The target is bS16, a protein of the small subunit of the bacterial ribosome. The site considered here is a patch of beta strands, with adjoining loops and short stretches of helix, that offers both aromatic and charged side chains.

Target sequence: MATVIRLTRMGRKKKPFYRIVVTDSRKRRDGGWIESIGFYNPLANPVVVKFDAERLSYWKGVGAKMSERVEKLTK

The binder is a nanobody, with this starting sequence: QLQLVESGGGLVQAGGSLRLSCTASGSTGNMGWFRQGPGKEREFVAYIFSRSGGTYYADSVKGRFTISRDNAKNTLYLQMNSLKSEDTAVYYCAADDVSGGIFYEVWGKGTRVTVSS

Here is the predicted structure of the unmutated complex.
Amino acid sequence: MATVIRLTRMGRKKKPFYRIVVTDSRKRRDGGWIESIGFYNPLANPVVVKFDAERLSYWKGVGAKMSERVEKLTK
Amino acid sequence: QLQLVESGGGLVQAGGSLRLSCTASGSTGNMGWFRQGPGKEREFVAYIFSRSGGTYYADSVKGRFTISRDNAKNTLYLQMNSLKSEDTAVYYCAADDVSGGIFYEVWGKGTRVTVSS
Repeated sequence: MATVIRLTRMGRKKKPFYRIVVTDSRKRRDGGWIESIGFYNPLANPVVVKFDAERLSYWKGVGAKMSERVEKLTK
Repeated sequence: QLQLVESGGGLVQAGGSLRLSCTASGSTGNMGWFRQGPGKEREFVAYIFSRSGGTYYADSVKGRFTISRDNAKNTLYLQMNSLKSEDTAVYYCAADDVSGGIFYEVWGKGTRVTVSS
């Protein structure tokens, strides 16, 4: 299974709001996801990142790769 | 495919309150509210996590709006208090469709809220 933890945008380009999702790396960005584990609101002041640490740990433990953006946000 | 139907919009004076509803035709994961004001881009309002029940709000509505979910009625709510003219918008419900093995984003058609001064 080629599993990736990455961002998908819910908001508009100028008003972004992102999900943090677990998806199959072979699928297109708009092809759906396996699980939604959090969100990233870059418009919040301060910026808000919220995620389910238990689910993140699980997926990392079974070999999921994080995108660079997700790695930086979940440090 | 999952259907979302919003209701509860209308005309209200500044300082007033409204409660929006969004009824889902099937199983949903995480859900949220977004809005689009006149001449503006659609923006985030509030979000609720299905697993934890955790809630999150845009700064502009925090303390005034409350998102909640009634699982028995398969309905998402947005209680809007202390309404301002800036809250005038079409409000959209969004949800994860979890009925299949792969989750997809679904949007409602929206309900209009007009806040008069």

Residues are numbered sequentially along each chain, without an antibody numbering scheme. All structures and binding outcomes here are computed predictions, and experiments could show otherwise.

In the starting model, the binder's Asp96 and residues 102 to 105 meet the target around Arg19 and Trp33. Its Phe34, Phe44 and Tyr47 cover the target's Met10 and Phe17, while its Phe49, Arg51 and Tyr56 face the region around the target's Phe39 and Asp52. Each trial mutates the baseline, meaning the best design so far, and is compared with it. Mutations always refer to the binder.

Trial 1 makes F103Y, which is about level with the baseline by the score. Tyrosine keeps the main-chain hydrogen bond to the target's Trp33 and still lies against Trp33 and Glu35, though no longer Ile34. The added hydroxyl finds no partner, and the baseline keeps phenylalanine.

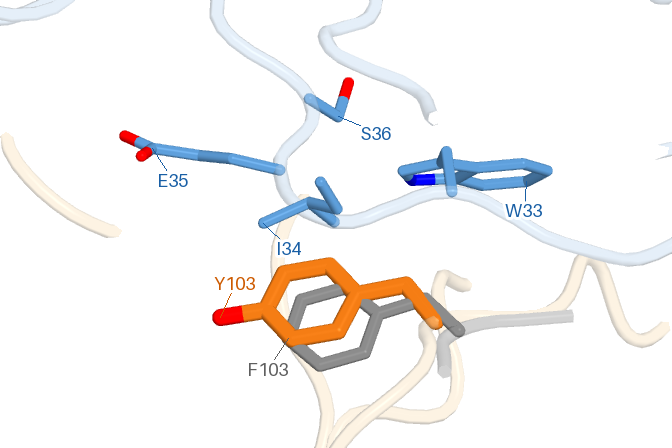
F103Y is shown with the old side chain in gray, the new one in orange, and the target's Trp33, Ile34, Glu35 and Ser36 in blue. Throughout, dashed lines are the polar contacts of just the one model drawn; the text follows the consensus of the predictions, so the two can differ.

In trial 2, E105H is far inferior by the score. The binder's Glu105 forms a salt bridge with the target's Arg19 and rests against Trp33, whereas the histidine variant cannot be placed reliably. Histidine is mostly neutral, so the loss of charge pairing is a likely cause.

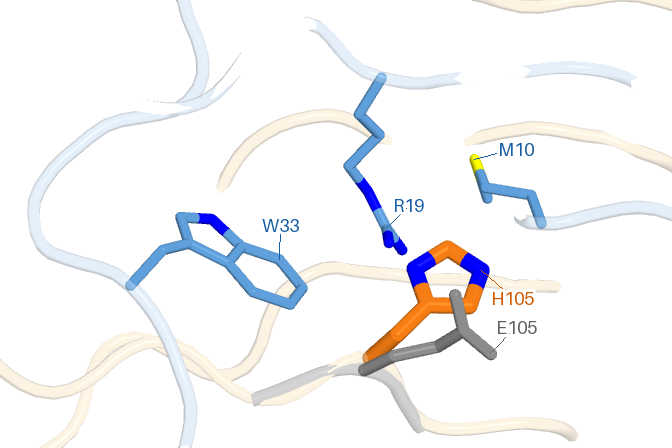
E105H is laid onto the earlier design's pose, beside the target's Met10, Arg19 and Trp33.

Trial 3 combines V98T and F103W, and the pair is superior by the score. Neither valine nor threonine at position 98 touches the target consistently. Trp103 preserves the main-chain hydrogen bond and the contacts with the target's Trp33, Ile34 and Glu35, and its larger ring also reaches Ser36. That reach may help, but neither mutation is tested alone. Both enter the baseline.

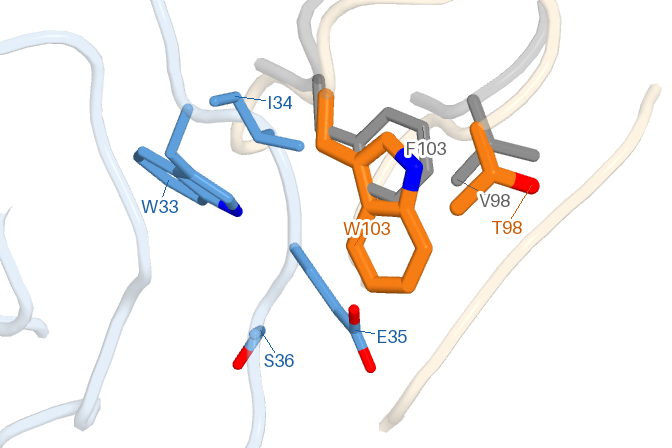
F103W and V98T appear with the target's Trp33, Ile34, Glu35 and Ser36.

F49I with Y104D, in trial 4, is inferior by the score. The binder's Phe49 spans the target's Gly38, Phe39 and Lys50, while isoleucine reaches only Phe39. Its Tyr104 lies over the target's Gly31 and Gly32 and hydrogen-bonds to the Gly31 backbone, while aspartate only grazes Gly32 and Trp33. Either loss could matter.

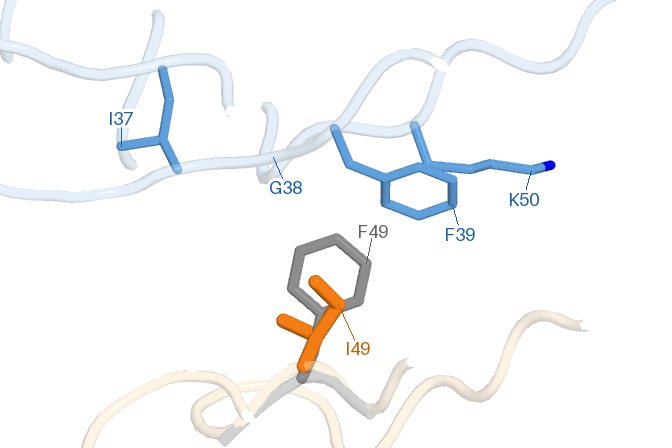
F49I is shown near the target's Gly38, Phe39 and Lys50.

Trial 5 pairs D96R with Y104F and is far inferior by the score. The baseline's Asp96 forms a salt bridge with the target's Arg19, but the variant has no dependable binding geometry. Arginine would put like charges together, and phenylalanine lacks the hydroxyl that can bond to the target's Gly31. Both are plausible costs that this trial cannot separate.

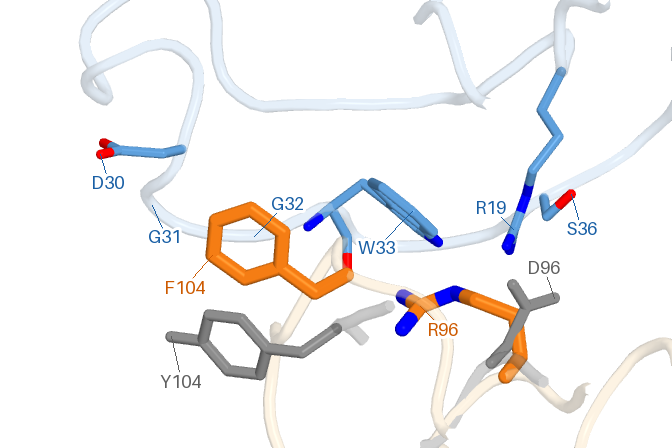
D96R and Y104F are drawn with the target's Arg19, Gly31, Gly32 and Trp33.

With F49D, trial 6 gives an inferior design by the score. Aspartate holds none of the ring's contacts with the target's Gly38, Phe39 and Lys50, and the binder shifts. Its Arg51 parts from the target's Glu54 and Arg55, and its Tyr56 loses a hydrogen bond to the target's Asn41. A short, charged side chain seems poorly suited to this largely nonpolar spot.

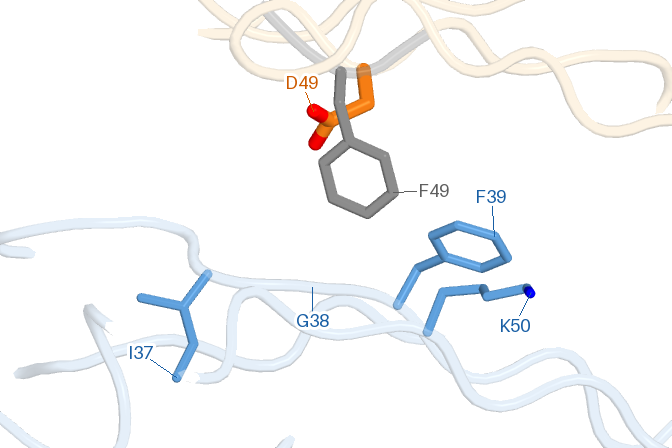
F49D sits beside the target's Ile37, Gly38, Phe39 and Lys50.

Trial 7, I102G, is inferior by the score. Isoleucine rests on the target's Gly32, whereas glycine only brushes Trp33, and the binder's Tyr104 loses its hydrogen bond to the target's Gly31. Glycine adds backbone freedom, so isoleucine may both supply contact and steady this loop.

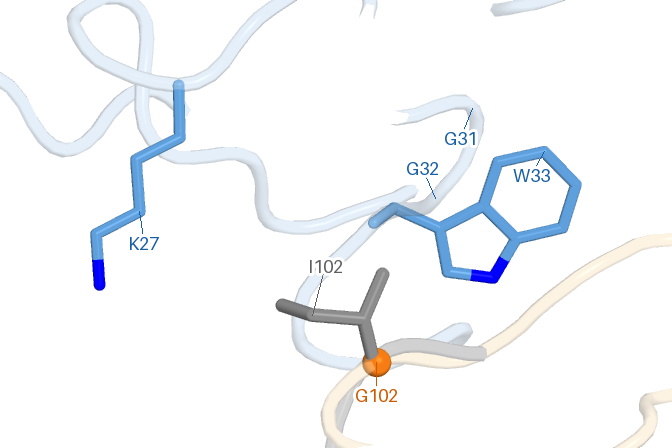
I102G is shown with the target's Lys27, Gly31, Gly32 and Trp33.

In trial 8, Y47H and Y104F together are far inferior by the score. The baseline's Tyr47 lies against the target's Phe17 and Phe39, and its Tyr104 bonds to the target's Gly31, but the variant yields no trustworthy complex. Histidine may be too small and polar for those aromatic neighbors. However, Y104F also appears in trial 5 and could contribute to both results.

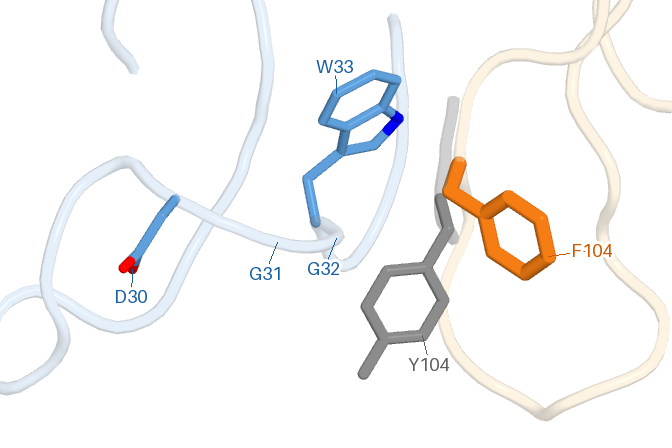
Y104F appears next to the target's Asp30, Gly31, Gly32 and Trp33.

R51K, in trial 9, proves inferior by the score. The binder's Arg51 forms salt bridges with the target's Asp52 and Glu54. Lysine makes neither, yet stays near the target's positively charged Arg55, while contacts elsewhere are both gained and lost. Positive charge alone is apparently not enough, and arginine's reach and broad guanidinium group may matter.

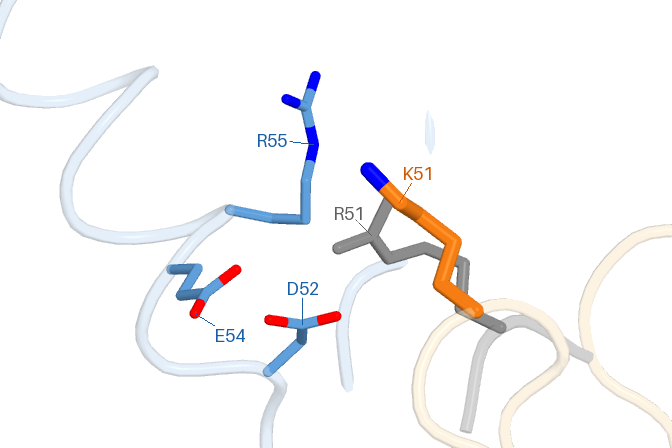
R51K is drawn with the target's Asp52, Glu54 and Arg55.

Trial 10 introduces Y56F and G101N, a combination far inferior by the score. The binder's Tyr56 touches the target's Phe17, Phe39 and Val48 and hydrogen-bonds to Asn41, whereas phenylalanine touches Phe39 and Lys50. Position 101 stays at the margin of the interface. Some contacts form elsewhere, but the binder's Arg51 loses its salt bridges, which may add to the cost. Neither mutation can be blamed alone.

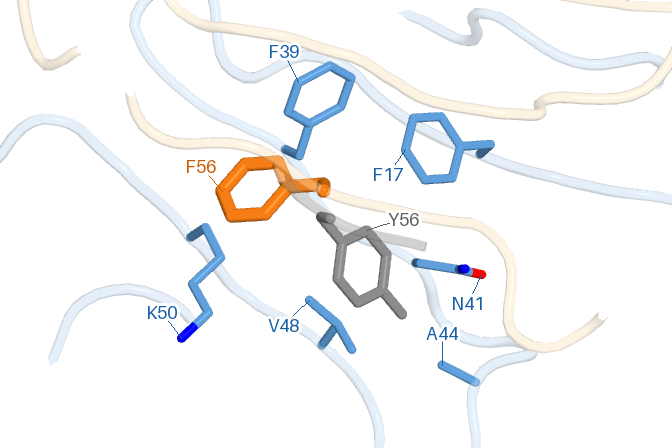
Y56F is shown among the target's Phe17, Phe39, Asn41, Val48 and Lys50.

In trial 11, N30Y is inferior by the score. Asparagine only skims the target's Ser36, while tyrosine presses against Ser36 and Ile37 and hydrogen-bonds to the Ile37 backbone. Meanwhile, the binder's Tyr104 loses its bond to the target's Gly31. One reading is that fitting the bulky ring disturbs a neighboring part of the interface.

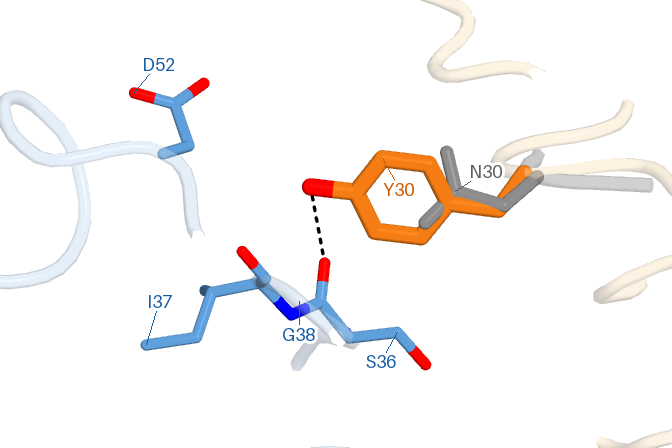
N30Y appears with the target's Ser36, Ile37 and Gly38.

Trial 12 tries R51Y, with an inferior result by the score. Tyrosine still touches the target's Asp52, but it cannot form salt bridges with Asp52 and Glu54, and it no longer meets Arg55. A neutral ring seems a poor substitute for charge pairing.

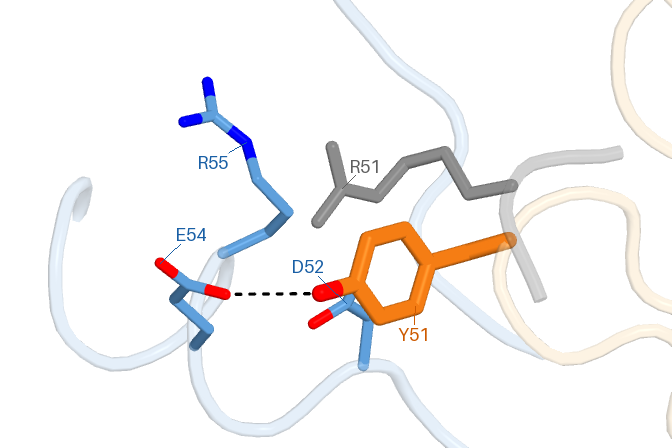
R51Y is shown beside the target's Asp52, Glu54 and Arg55.

R51M, in trial 13, is inferior by the score. Methionine resembles arginine's nonpolar stem without the charged tip, and it makes only glancing contact with the target's Asp52. The binder's Asn30 gains a hydrogen bond to the target's Ser36, while the binder's Phe49 leaves the target's Lys50. Together, the lysine, tyrosine and methionine results suggest that this position needs both arginine's charge and its shape.

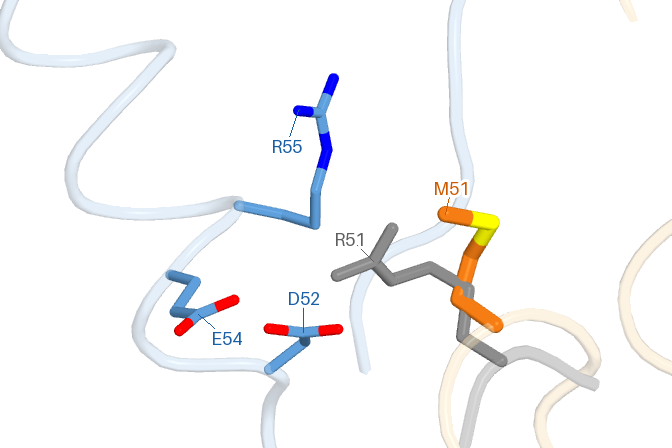
R51M appears with the target's Asp52, Glu54 and Arg55.

Trial 14 makes F49M, which is superior by the score. Methionine keeps contact with the target's Gly38 and Phe39 but gives up Lys50. The binder's Tyr56 takes over that lysine and leaves the target's Asn41 and Val48. These contacts do not clearly explain the gain, although a flexible nonpolar chain may fit better than a rigid ring or a branched isoleucine. Met49 joins the baseline.

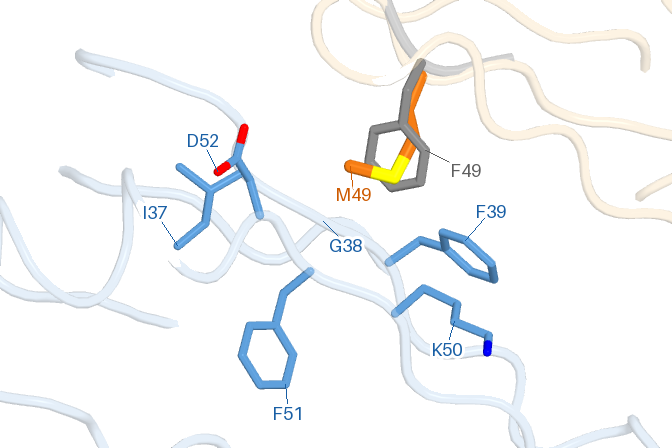
F49M is drawn near the target's Gly38, Phe39 and Lys50.

In trial 15, M49R is far inferior by the score. Where methionine lies on the target's Gly38 and Phe39, arginine leaves the model without a reliable placement for the binder. Given the earlier aspartate result, this position probably tolerates charge of either sign poorly.

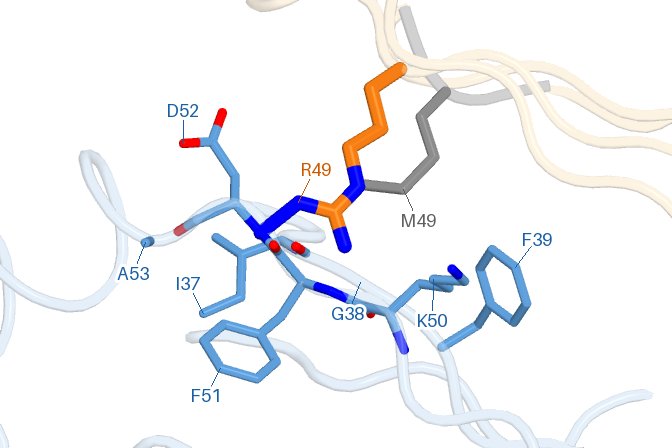
M49R is shown with the target's Gly38, Phe39, Lys50 and Asp52.

Y56L makes the design of trial 16 inferior by the score. Tyrosine now contacts the target's Phe39 and Lys50, whereas leucine contacts Phe17, Phe39 and Val48. The binder's Thr55 and Asp59 also gain contacts, so no simple loss of contact accounts for the result. The flat ring or its hydroxyl may offer a fit that leucine lacks.

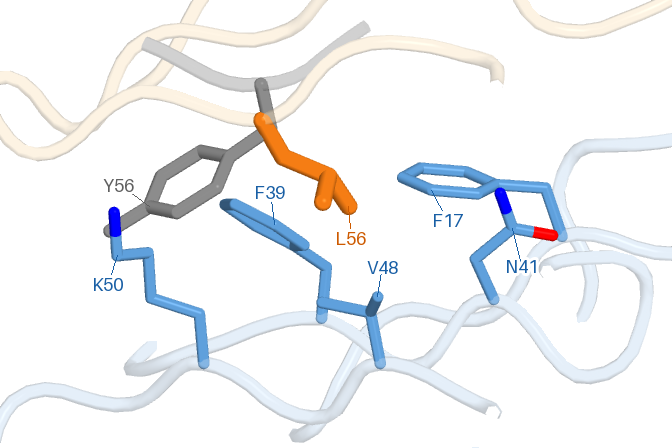
Y56L appears among the target's Phe17, Phe39, Val48 and Lys50.

Trial 17, E105W, is far inferior by the score. Tryptophan spreads over the target's Met10, Arg19 and Trp33, but glutamate's salt bridge to Arg19 is gone. The binder's Tyr47 gains a hydrogen bond to that arginine and loses contact with the target's Met10. As with histidine, the missing negative charge is the likely problem, and extra surface does not make up for it.

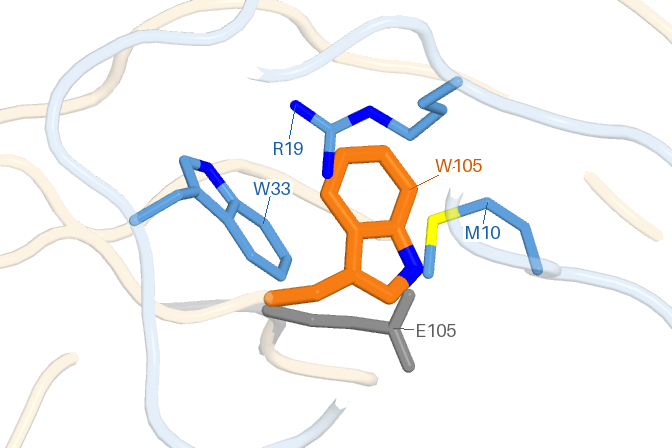
E105W is drawn with the target's Met10, Arg19 and Trp33.

In trial 18, D96E is superior by the score. Glutamate keeps aspartate's salt bridge to the target's Arg19. Being one methylene longer, it also rests against Arg19 and Trp33 and hydrogen-bonds to Trp33 and Ser36. These gains appear to outweigh losses elsewhere: the binder's Met49 leaves the target's Gly38, and the binder's Arg51 loses its close fit with the target's Asp52 and its salt bridge to Glu54. Glu96 is carried forward.

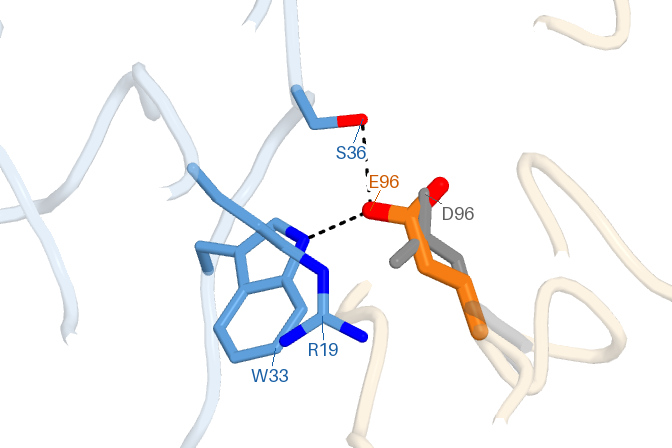
D96E is shown beside the target's Arg19, Trp33 and Ser36.

Trial 19 combines W103G and Y104G, and the pair is inferior by the score. The main-chain hydrogen bond from position 103 to the target's Trp33 survives, since it needs no side chain. However, the rings no longer cover the target's Gly31, Gly32, Trp33 and Glu35, and the binder's Glu96 loses its hydrogen bond to that tryptophan. Backbone pairing seems to work better with side-chain support.

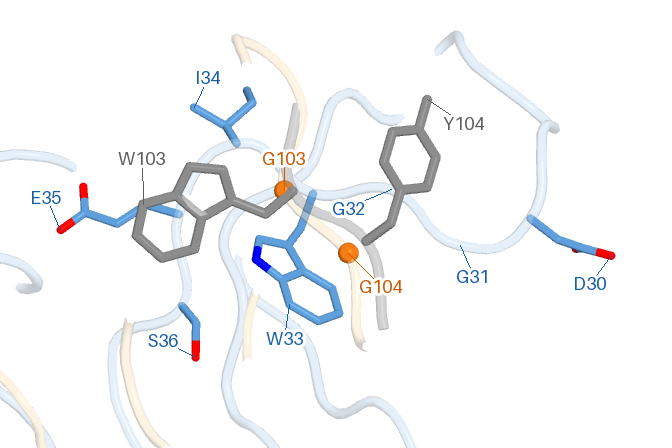
W103G and Y104G appear along the target's stretch from Asp30 to Ser36.

The best design overall is that of trial 18, carrying F49M, D96E, V98T and F103W. It is far superior to the starting design by the score, and its interface is predicted with confidence.

Final sequence: QLQLVESGGGLVQAGGSLRLSCTASGSTGNMGWFRQGPGKEREFVAYIMSRSGGTYYADSVKGRFTISRDNAKNTLYLQMNSLKSEDTAVYYCAAEDTSGGIWYEVWGKGTRVTVSS

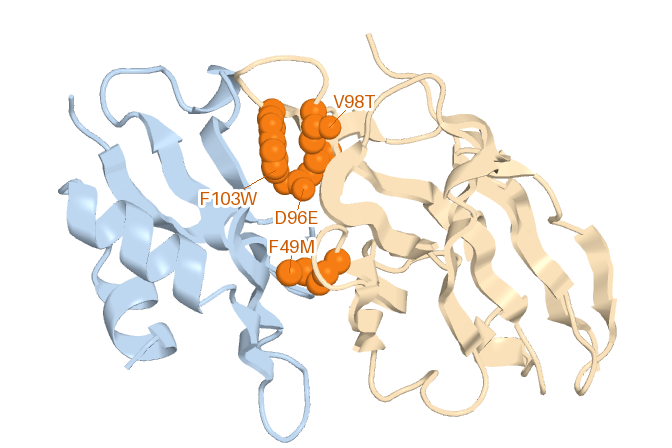
The whole final complex shows the target in pale blue and the binder in pale orange, with side chains that differ from the start as orange spheres.

Against this target, the predictions favor acidic side chains at binder positions 96 and 105, both paired with the target's Arg19, with glutamate at 96 also reaching Trp33 and Ser36. They favor an aromatic residue at 103, whose backbone pairs with the target's Trp33, flanked by isoleucine at 102 and tyrosine at 104 over the target's Gly31 and Gly32. Tryptophan at 103 is supported only in combination with threonine at 98.

Around the target's Phe39, the predictions prefer a flexible, nonpolar methionine at binder position 49, with tyrosines retained at 47 and 56, and they prefer arginine at 51 facing the target's Asp52. The binder's Phe34 and Phe44 on the target's Phe17, and its Glu43 paired with the target's Lys15, persist in the model but are never varied.

The predictions disfavor removing the acids near the target's Arg19, placing charge at binder position 49, replacing arginine at 51, adding a bulky ring at 30, and trimming the contacting residues at 102 to 104 to glycine. Added contact is favored mainly where the charge pairing around the target's Arg19 stays intact, and even then it does not guarantee better predicted binding.